Researcher: The target is a DUF721 domain-containing protein from Candidatus Moranbacteria: MKSLRDLLNKKNVGKAAEADAKTIESVFFDVLGKELKNVERSDVREVKVKDKKILVRTIHPAVASEIWRKREKIKNKINEELGKETVEVIKAK

The starting binder is a nanobody, numbered sequentially along its chain: QVQLQESGGGLVQAGGSLRLSCAASGRTSRIVMYGWFRQAPGKEREFVATIRRVTGDTYYTDSVKGRFTISRDNAKNTVYLQMNSLKPDDTAVYYCAALLAYRDSSGKLRRELYWGQGTQVTVSS

Folding the sequences together gives this model.
């Protein structure tokens, strides 16, 4: 049997699960491509990650509207992929 | 429900190299991270390295930085540990781990940790 302390020591797993802004941005684009098939990476001009928020600048209001409509699903999928409730808000313009 | 199978362990002289492999099967799409852990006789299992399945971001414990490299091949659902400049202190059973993440029916994010059976690495002086 594995050490009970090692199995219960979620600090090592939790620390390894932490994600920086670059990782969050990469996961955002992966999720976006899966959830919004008609949105290309080139339709997104900028992604900023700050204070548990993802701020998305797009090339067209129609793209921003699609992201906004699905923002909760996109957020939940991002956090699933990160393995932690890291992102709280997605804004698109 | 992920199964992990390690291979590549063995006996090697100090200063040598060894490459471990871990093949994942089952619900592999839910894996968010792979990891390697090790346990020497009479010691607690310790963290060695992790890699994020999708992004490839890595993290290492201090004692292996510069000597060990974790990598993955998502097409094969396989994670690797390249171990160079091996020392007798690296002698241990090495375990592959996979962290799964998913949402339950209430929307709560759940995390599950799965382990392989381990592979022995012995470094002789």
């Amino acid at each position: 049997m594995k050490s009970l302390r090692d199995l219960l020591n979620k600090k090592n797993v939790g620390k390894a699960a932490e994600a920086d802004a670059k990782t969050i941005e990469s996961v955002f684009f992966d999720v976006l491509g899966k959830e919004l098939k008609n949105v290309e990476r080139s339709d997104v001009r900028e992604v900023k990650v700050k204070d548990k928020k993802i701020l998305v600048r797009t090339i067209h209001p129609a793209v921003a509207s699609e992201i906004w409509r699905k923002r909760e699903k996109i957020k939940n999928k991002i956090n699933e992929e990160l393995g932690k409730e890291t992102v709280e808000v997605i804004k698109a313009k | 429900q992920v199964q992990l199978q390690e291979s590549g362990g063995g006996l090697v002289q100090a200063g040598g190299s060894l490459r471990l492999s871990c093949a994942a099967s089952g619900r592999t799409s839910r894996i968010v991270m792979y990891g390697w852990f090790r346990q020497a006789p009479g010691k607690e299992r310790e963290f060695v390295a992790t890699i994020r399945r999708v992004t490839g971001d890595t993290y290492y414990t201090d004692s292996v930085k510069g000597r060990f490299t974790i990598s993955r091949d998502n097409a094969k659902n396989t994670v690797y540990l390249q171990m160079n400049s091996l020392k007798p202190d690296d002698t241990a059973v090495y375990y592959c781990a996979a962290l799964l993440a998913y949402r339950d029916s209430s929307g709560k994010l759940r995390r599950e940790l799965y382990w392989g059976q381990g592979t022995q690495v012995t470094v002789s002086s």

Where does it sit?

Modeller: CDR1 and CDR2 meet target Ala16, Ala17, Thr23, Glu81 and Leu82, while CDR3 covers a helix end and loop from target Asn76 to Glu85. All structures and binding effects here are computed, not measured.

Researcher: In CDR3, Leu99 grazes target Val13, and Arg103 hydrogen-bonds to target Asn76 and salt-bridges Glu85. Would you keep or drop Leu99Phe with Arg103Ser?

Modeller: Drop it; predicted binding suffers badly. No reliable pose emerges. Losing the salt bridge may matter, but either replacement could be responsible.

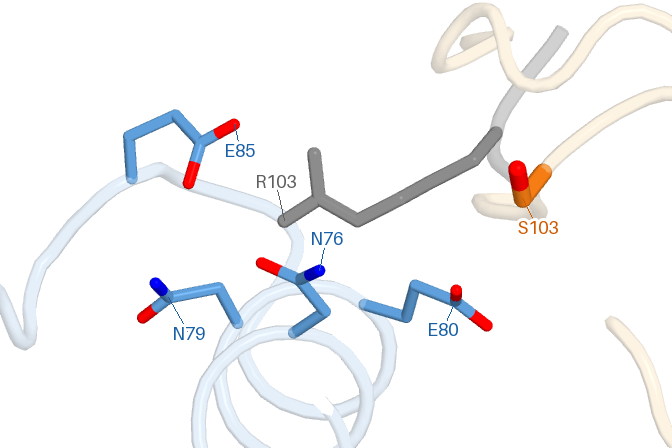
Arg103Ser overlaid on the baseline pose near target Asn76 and Glu85, with the old side chain gray, the new orange and target residues blue. Throughout, dashed lines are the polar contacts of just the one model drawn; the description keeps to bonds found in a majority of the models.

Researcher: Would ordering Arg103Tyr alone, replacing that same bridging arginine, give me a better binder?

Modeller: No, a far worse one is predicted, with no dependable placement. Target Glu85 probably needs a positive partner.

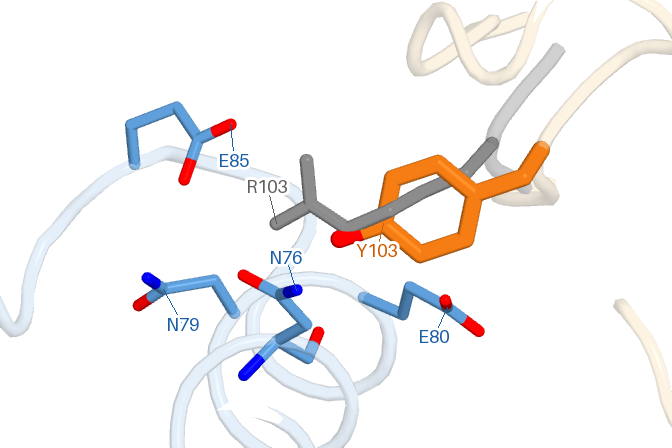
Arg103Tyr overlaid near target Asn76, Glu80 and Glu85.

Researcher: CDR2's Arg52 touches target Thr23 and hydrogen-bonds to the Ala17 and Leu82 backbones; CDR3's Arg111 bonds to target Gly83. Is Arg52Trp with Arg111Gln an upgrade or a downgrade?

Modeller: A large predicted downgrade, leaving the pose uncertain. Tryptophan may be unable to reproduce arginine's backbone bonds, though neither replacement is isolated.

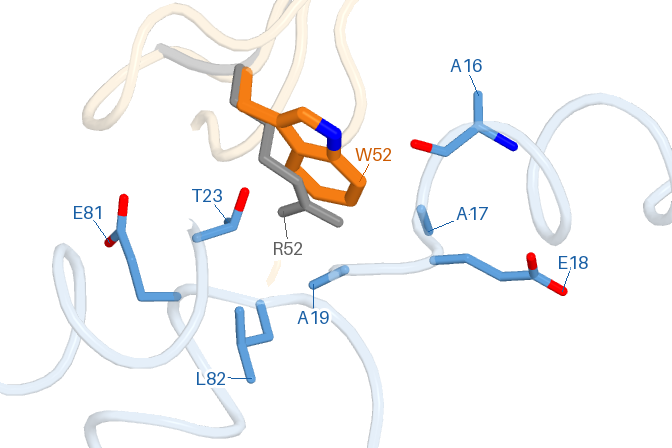
Arg52Trp overlaid near target Ala17, Thr23 and Leu82.

Researcher: CDR3's Leu109 lies against target Glu80 and the Gly83 to Glu85 loop, which binder Arg111 also holds. Would Leu109Tyr with Arg111His make the binder better?

Modeller: Probably not; it looks much worse in prediction. No pose is convincing, perhaps because rings fit poorly against this loop.

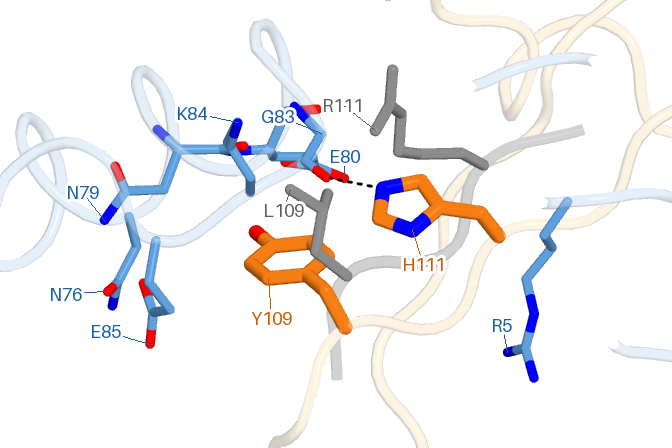
Leu109Tyr and Arg111His near target Glu80, Gly83 and Glu85.

Researcher: What happens with Arg52Asn plus Leu113Asp? Arg52 holds the target backbone, while CDR3's Leu113 only brushes target Val13.

Modeller: Predicted binding gets much weaker, with no settled pose. Asparagine may be too short to span arginine's contacts.

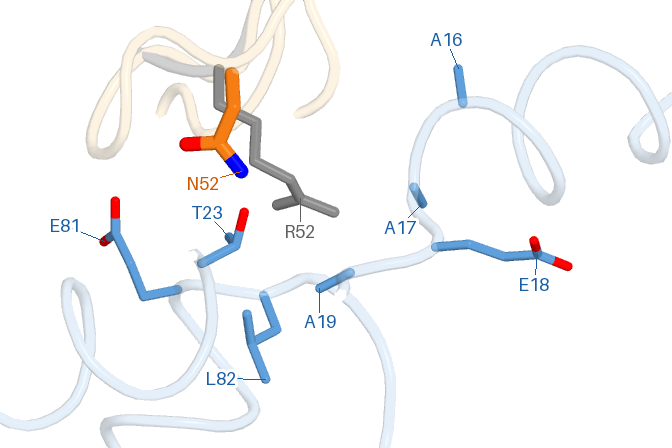
Arg52Asn overlaid near target Ala17, Thr23 and Leu82.

Researcher: How does Leu113Glu, at that lightly engaged position, stack up against the baseline?

Modeller: Ahead in prediction, so it becomes the baseline. Glu113 salt-bridges target Arg5 and bonds to the Leu4 and Arg5 backbones, plausibly because a carboxylate suits a helix's exposed starting amides. The pose shifts: framework Phe37 gains target Lys2 and Ser3, while binder Arg52 releases target Ala17.

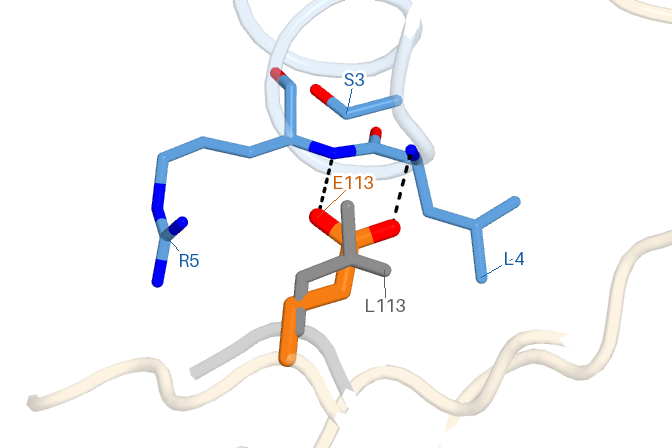
Leu113Glu near target Ser3, Leu4 and Arg5, with the old binder overlaid on the new pose.

Researcher: CDR2's Asp57 now skims target Thr23 and Ser26; Arg103 still pairs with target Glu85. Keep or drop Asp57Thr with Arg103Asn?

Modeller: Drop it; modelled binding suffers. Thr57 hardly engages, and Asn103 hydrogen-bonds to target Asn76 and Glu80, which apparently cannot replace the salt bridge.

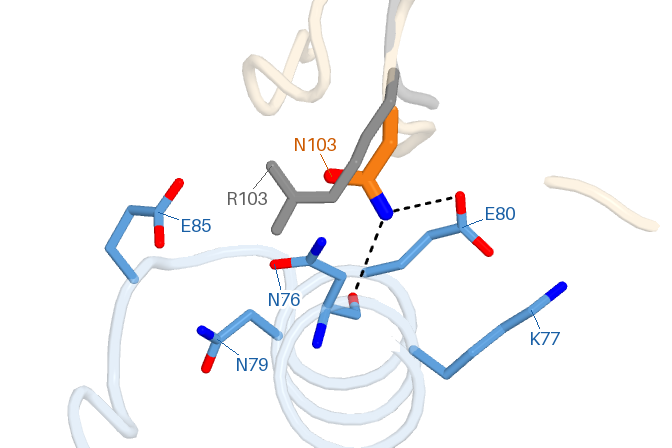
Arg103Asn near target Asn76, Glu80 and Glu85.

Researcher: CDR1's Gly35 grazes target Leu4, and CDR2's Val54 rests on target Glu81. Would ordering Gly35Val with Val54Ile give me a better binder?

Modeller: No, a worse one is expected. The pose shifts, Ile54 moves to target Asp30, and Val35 finds no stable contact. Added bulk may disturb the seating.

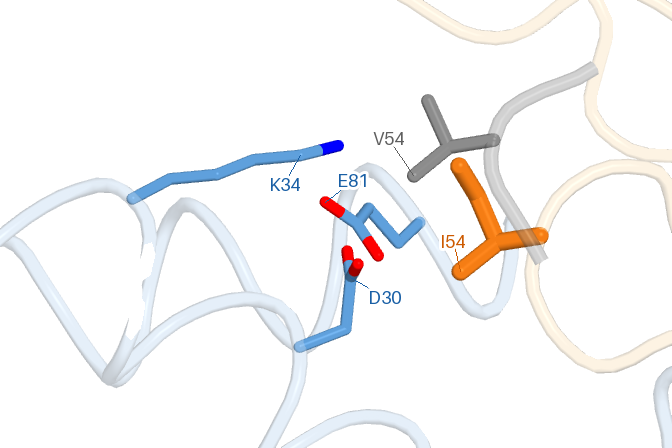
Val54Ile near target Asp30, Lys34 and Glu81.

Researcher: Is Asp57Glu with Arg103Ile, changing the light contact with target Thr23 and the bridge to Glu85, an upgrade or a downgrade?

Modeller: A steep computed downgrade, without a trustworthy pose. Losing the positive charge is again a likely contributor.

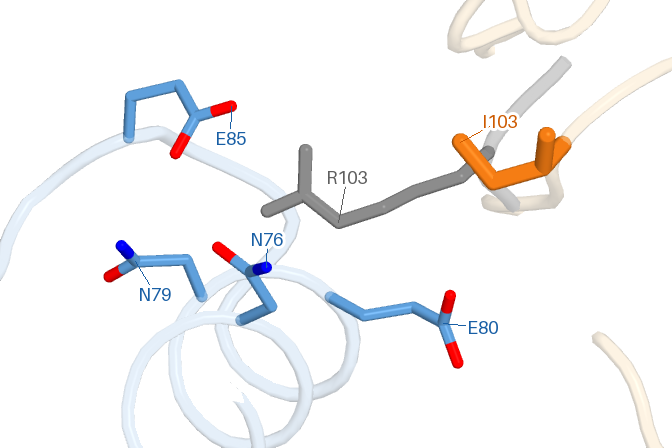
Arg103Ile overlaid near target Asn76 and Glu85.

Researcher: Would Val54Ile alone, on target Glu81, make the binder better?

Modeller: Probably not; predicted binding looks unchanged, so the baseline stays. Ile54 keeps target Glu81 and adds Asp30. That points to Gly35Val as the earlier pair's problem.

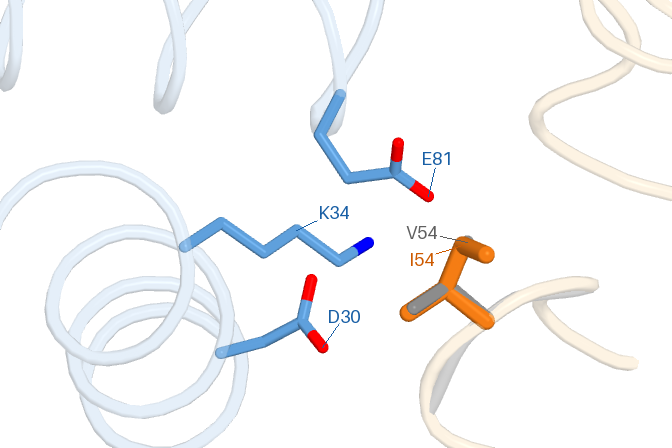
Val54Ile beside target Asp30, Lys34 and Glu81.

Researcher: CDR1's Val32 also rests on target Glu81, and Asp57 skims target Thr23. What happens with Val32Ser plus Asp57Gly?

Modeller: Predicted binding weakens. Ser32 bonds to the target Glu81 backbone, while Gly57 makes no lasting contact. Reduced packing or a floppier CDR2 could explain it.

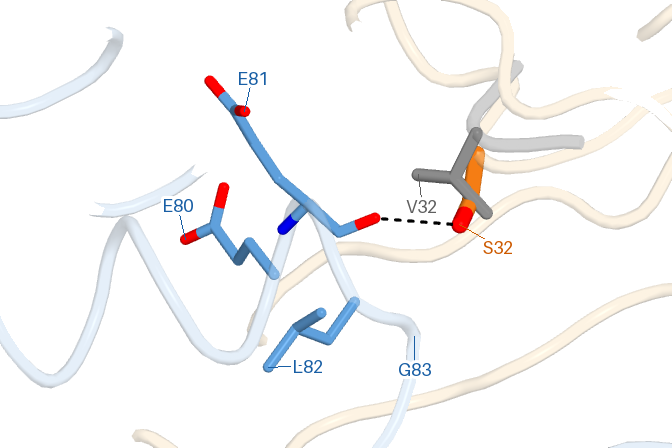
Val32Ser near target Glu81, Leu82 and Gly83.

Researcher: Arg52 now bonds to the target Glu81 and Leu82 backbones. How does Arg52Trp alone compare with the baseline?

Modeller: Far behind in prediction, with no clear pose. Arginine probably suits the exposed carbonyls at this helix end, as neither tryptophan nor asparagine would.

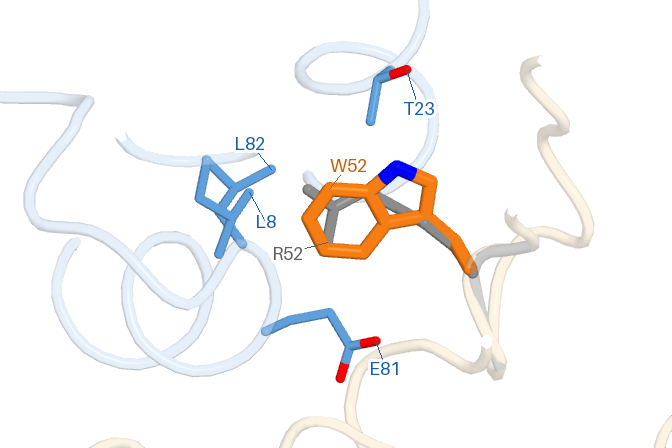
Arg52Trp overlaid near target Thr23, Glu81 and Leu82.

Researcher: CDR3's Ala97 touches target Leu4, and Leu109 lines the target loop around Lys84. Keep or drop Ala97Trp with Leu109Lys?

Modeller: Drop it; predicted binding suffers greatly. The mutant cannot be placed reliably. Tryptophan might crowd target Leu4, or lysine might repel target Lys84.

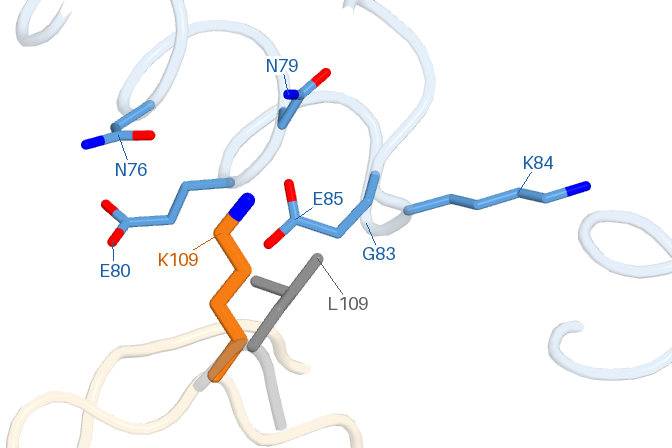
Leu109Lys overlaid near target Glu80, Lys84 and Glu85.

Researcher: CDR2's Thr55 contacts target Ser26 and Val27. Arg111 bonds to target Asn9 and Gly83 but sits near positive Arg5. Would ordering Thr55Val with Arg111Gln give me a better binder?

Modeller: Yes, a better one is predicted, and both enter the baseline. Val55 adds target Asp30, while Gln111 hydrogen-bonds to target Arg5, Asn9 and Gly83. Relieved repulsion and extra packing may both contribute.

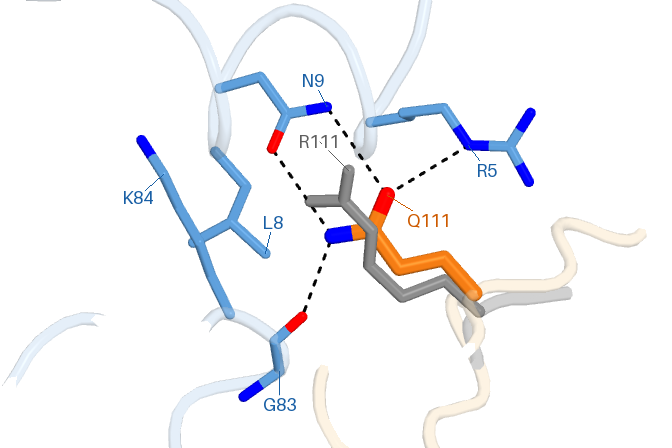
Arg111Gln near target Arg5, Asn9 and Gly83.

Researcher: Val54 meets target Glu81, and Leu99 now nestles against target Leu4, Arg5 and Leu8. Is Val54Glu with Leu99Ile an upgrade or a downgrade?

Modeller: A large predicted downgrade, with the pose unresolved. Glutamate may repel target Glu81, and isoleucine's branching may fit the helix poorly.

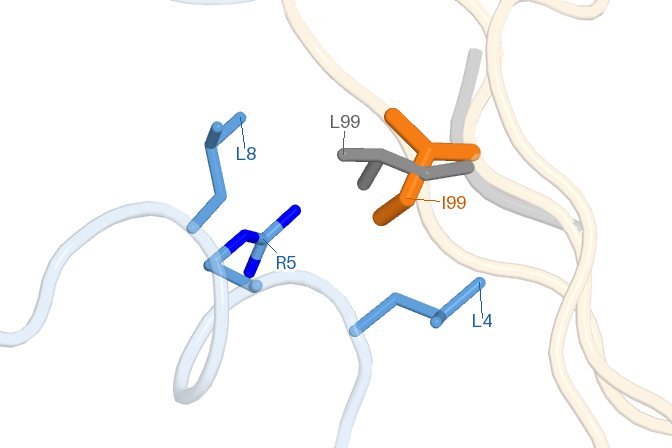
Leu99Ile overlaid near target Leu4, Arg5 and Leu8.

Researcher: Asp57 currently hydrogen-bonds to target Thr23, and Ala97 touches target Leu4. Would Asp57Asn with Ala97Ser make the binder better?

Modeller: Probably, yes; the prediction improves, and both join the baseline. Asn57 rests on target Thr23 and bonds to Ser26, Ser97 keeps target Leu4, and binder Tyr59 gains target Ala16. A neutral amide may suit that helix face, though the credit cannot be divided.

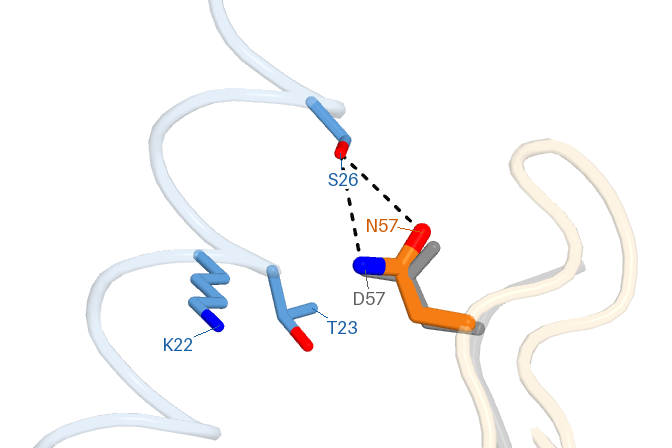
Asp57Asn near target Lys22, Thr23 and Ser26.

Researcher: What happens with Gly35Thr, where glycine just reaches target Leu4?

Modeller: Computed binding gets weaker. Thr35 makes no consistent contact, binder Met33 loses target Leu4, and binder Phe37 loses target Lys2 and Ser3. As with valine, a branched side chain probably displaces its neighbours.

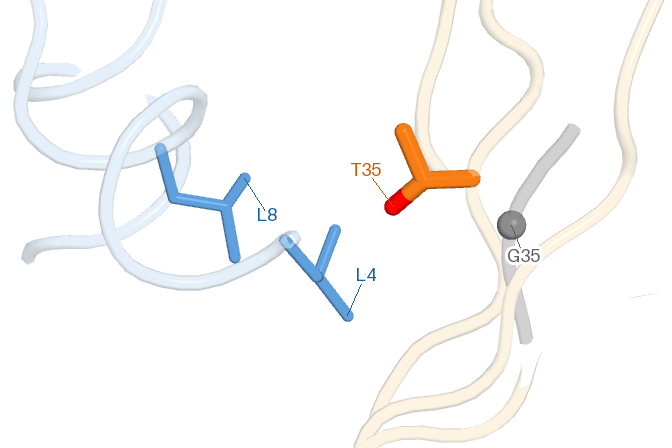
Gly35Thr near target Leu4 and Leu8.

Researcher: Ser97 and Leu99 share target Leu4, with Leu99 also on target Arg5 and Leu8. How does Ser97Phe with Leu99Glu stack up?

Modeller: Behind the baseline in prediction. Both retain target Leu4, and Glu99 salt-bridges target Arg5 but loses Leu8 as the pose shifts. The charge pair seemingly cannot offset disturbed hydrophobic packing.

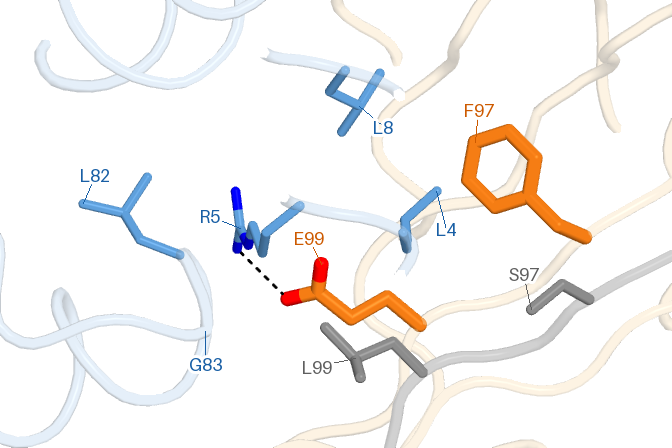
Ser97Phe and Leu99Glu near target Leu4, Arg5 and Leu8.

Researcher: Leu99 covers that same patch, and Arg103 now bridges target Glu80 and Glu85. Keep or drop Leu99Gly with Arg103His?

Modeller: Drop it; predicted binding suffers severely. Gly99 scarcely reaches target Leu4, and His103 hydrogen-bonds to target Glu80 without the salt bridges. Lost packing and lost charge probably both matter.

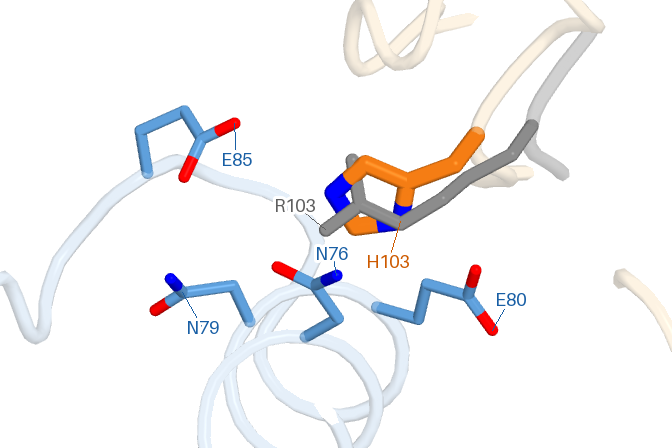
Arg103His near target Asn76, Glu80 and Glu85.

Researcher: Which design is best overall?

Modeller: The mutant carrying Thr55Val, Asp57Asn, Ala97Ser, Arg111Gln and Leu113Glu, predicted to bind far better than the start, with a confidently modelled interface: QVQLQESGGGLVQAGGSLRLSCAASGRTSRIVMYGWFRQAPGKEREFVATIRRVVGNTYYTDSVKGRFTISRDNAKNTVYLQMNSLKPDDTAVYYCSALLAYRDSSGKLRQEEYWGQGTQVTVSS

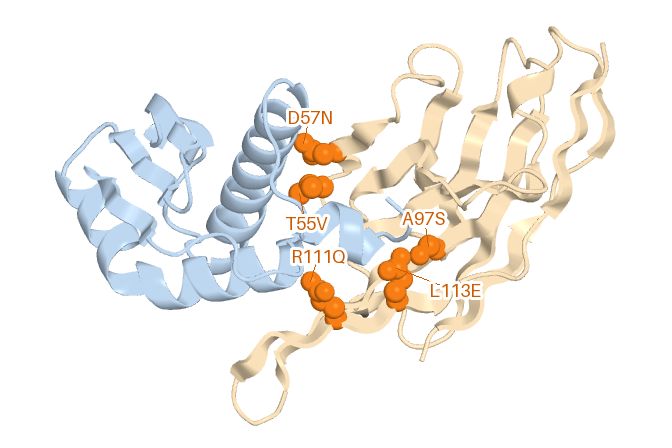
The final complex, with the target pale blue, the binder pale orange and changed side chains as orange spheres.

Researcher: What does this target want from a binder?

Modeller: The predictions favor arginine at binder position 52, against the target Glu81 and Leu82 backbones, and at 103, pairing with target Glu80 and Glu85. They also favor glutamate at 113, where the target's first helix begins. Single replacements support each choice.

With less certainty, since the evidence comes from pairs, they favor leucine at 99 on target Leu4 and Leu8, leucine at 109 along the target loop, and neutral glutamine at 111 beside target Arg5. The same goes for binder Val55 and Asn57 against the target helix around Ser26, and a small residue at 97.

They favor keeping binder Gly35, while position 54 accepts valine or isoleucine. They argue against removing either anchoring arginine or adding bulk at 35, and more tentatively against large rings at 97 or like charges facing target Arg5 and Glu81.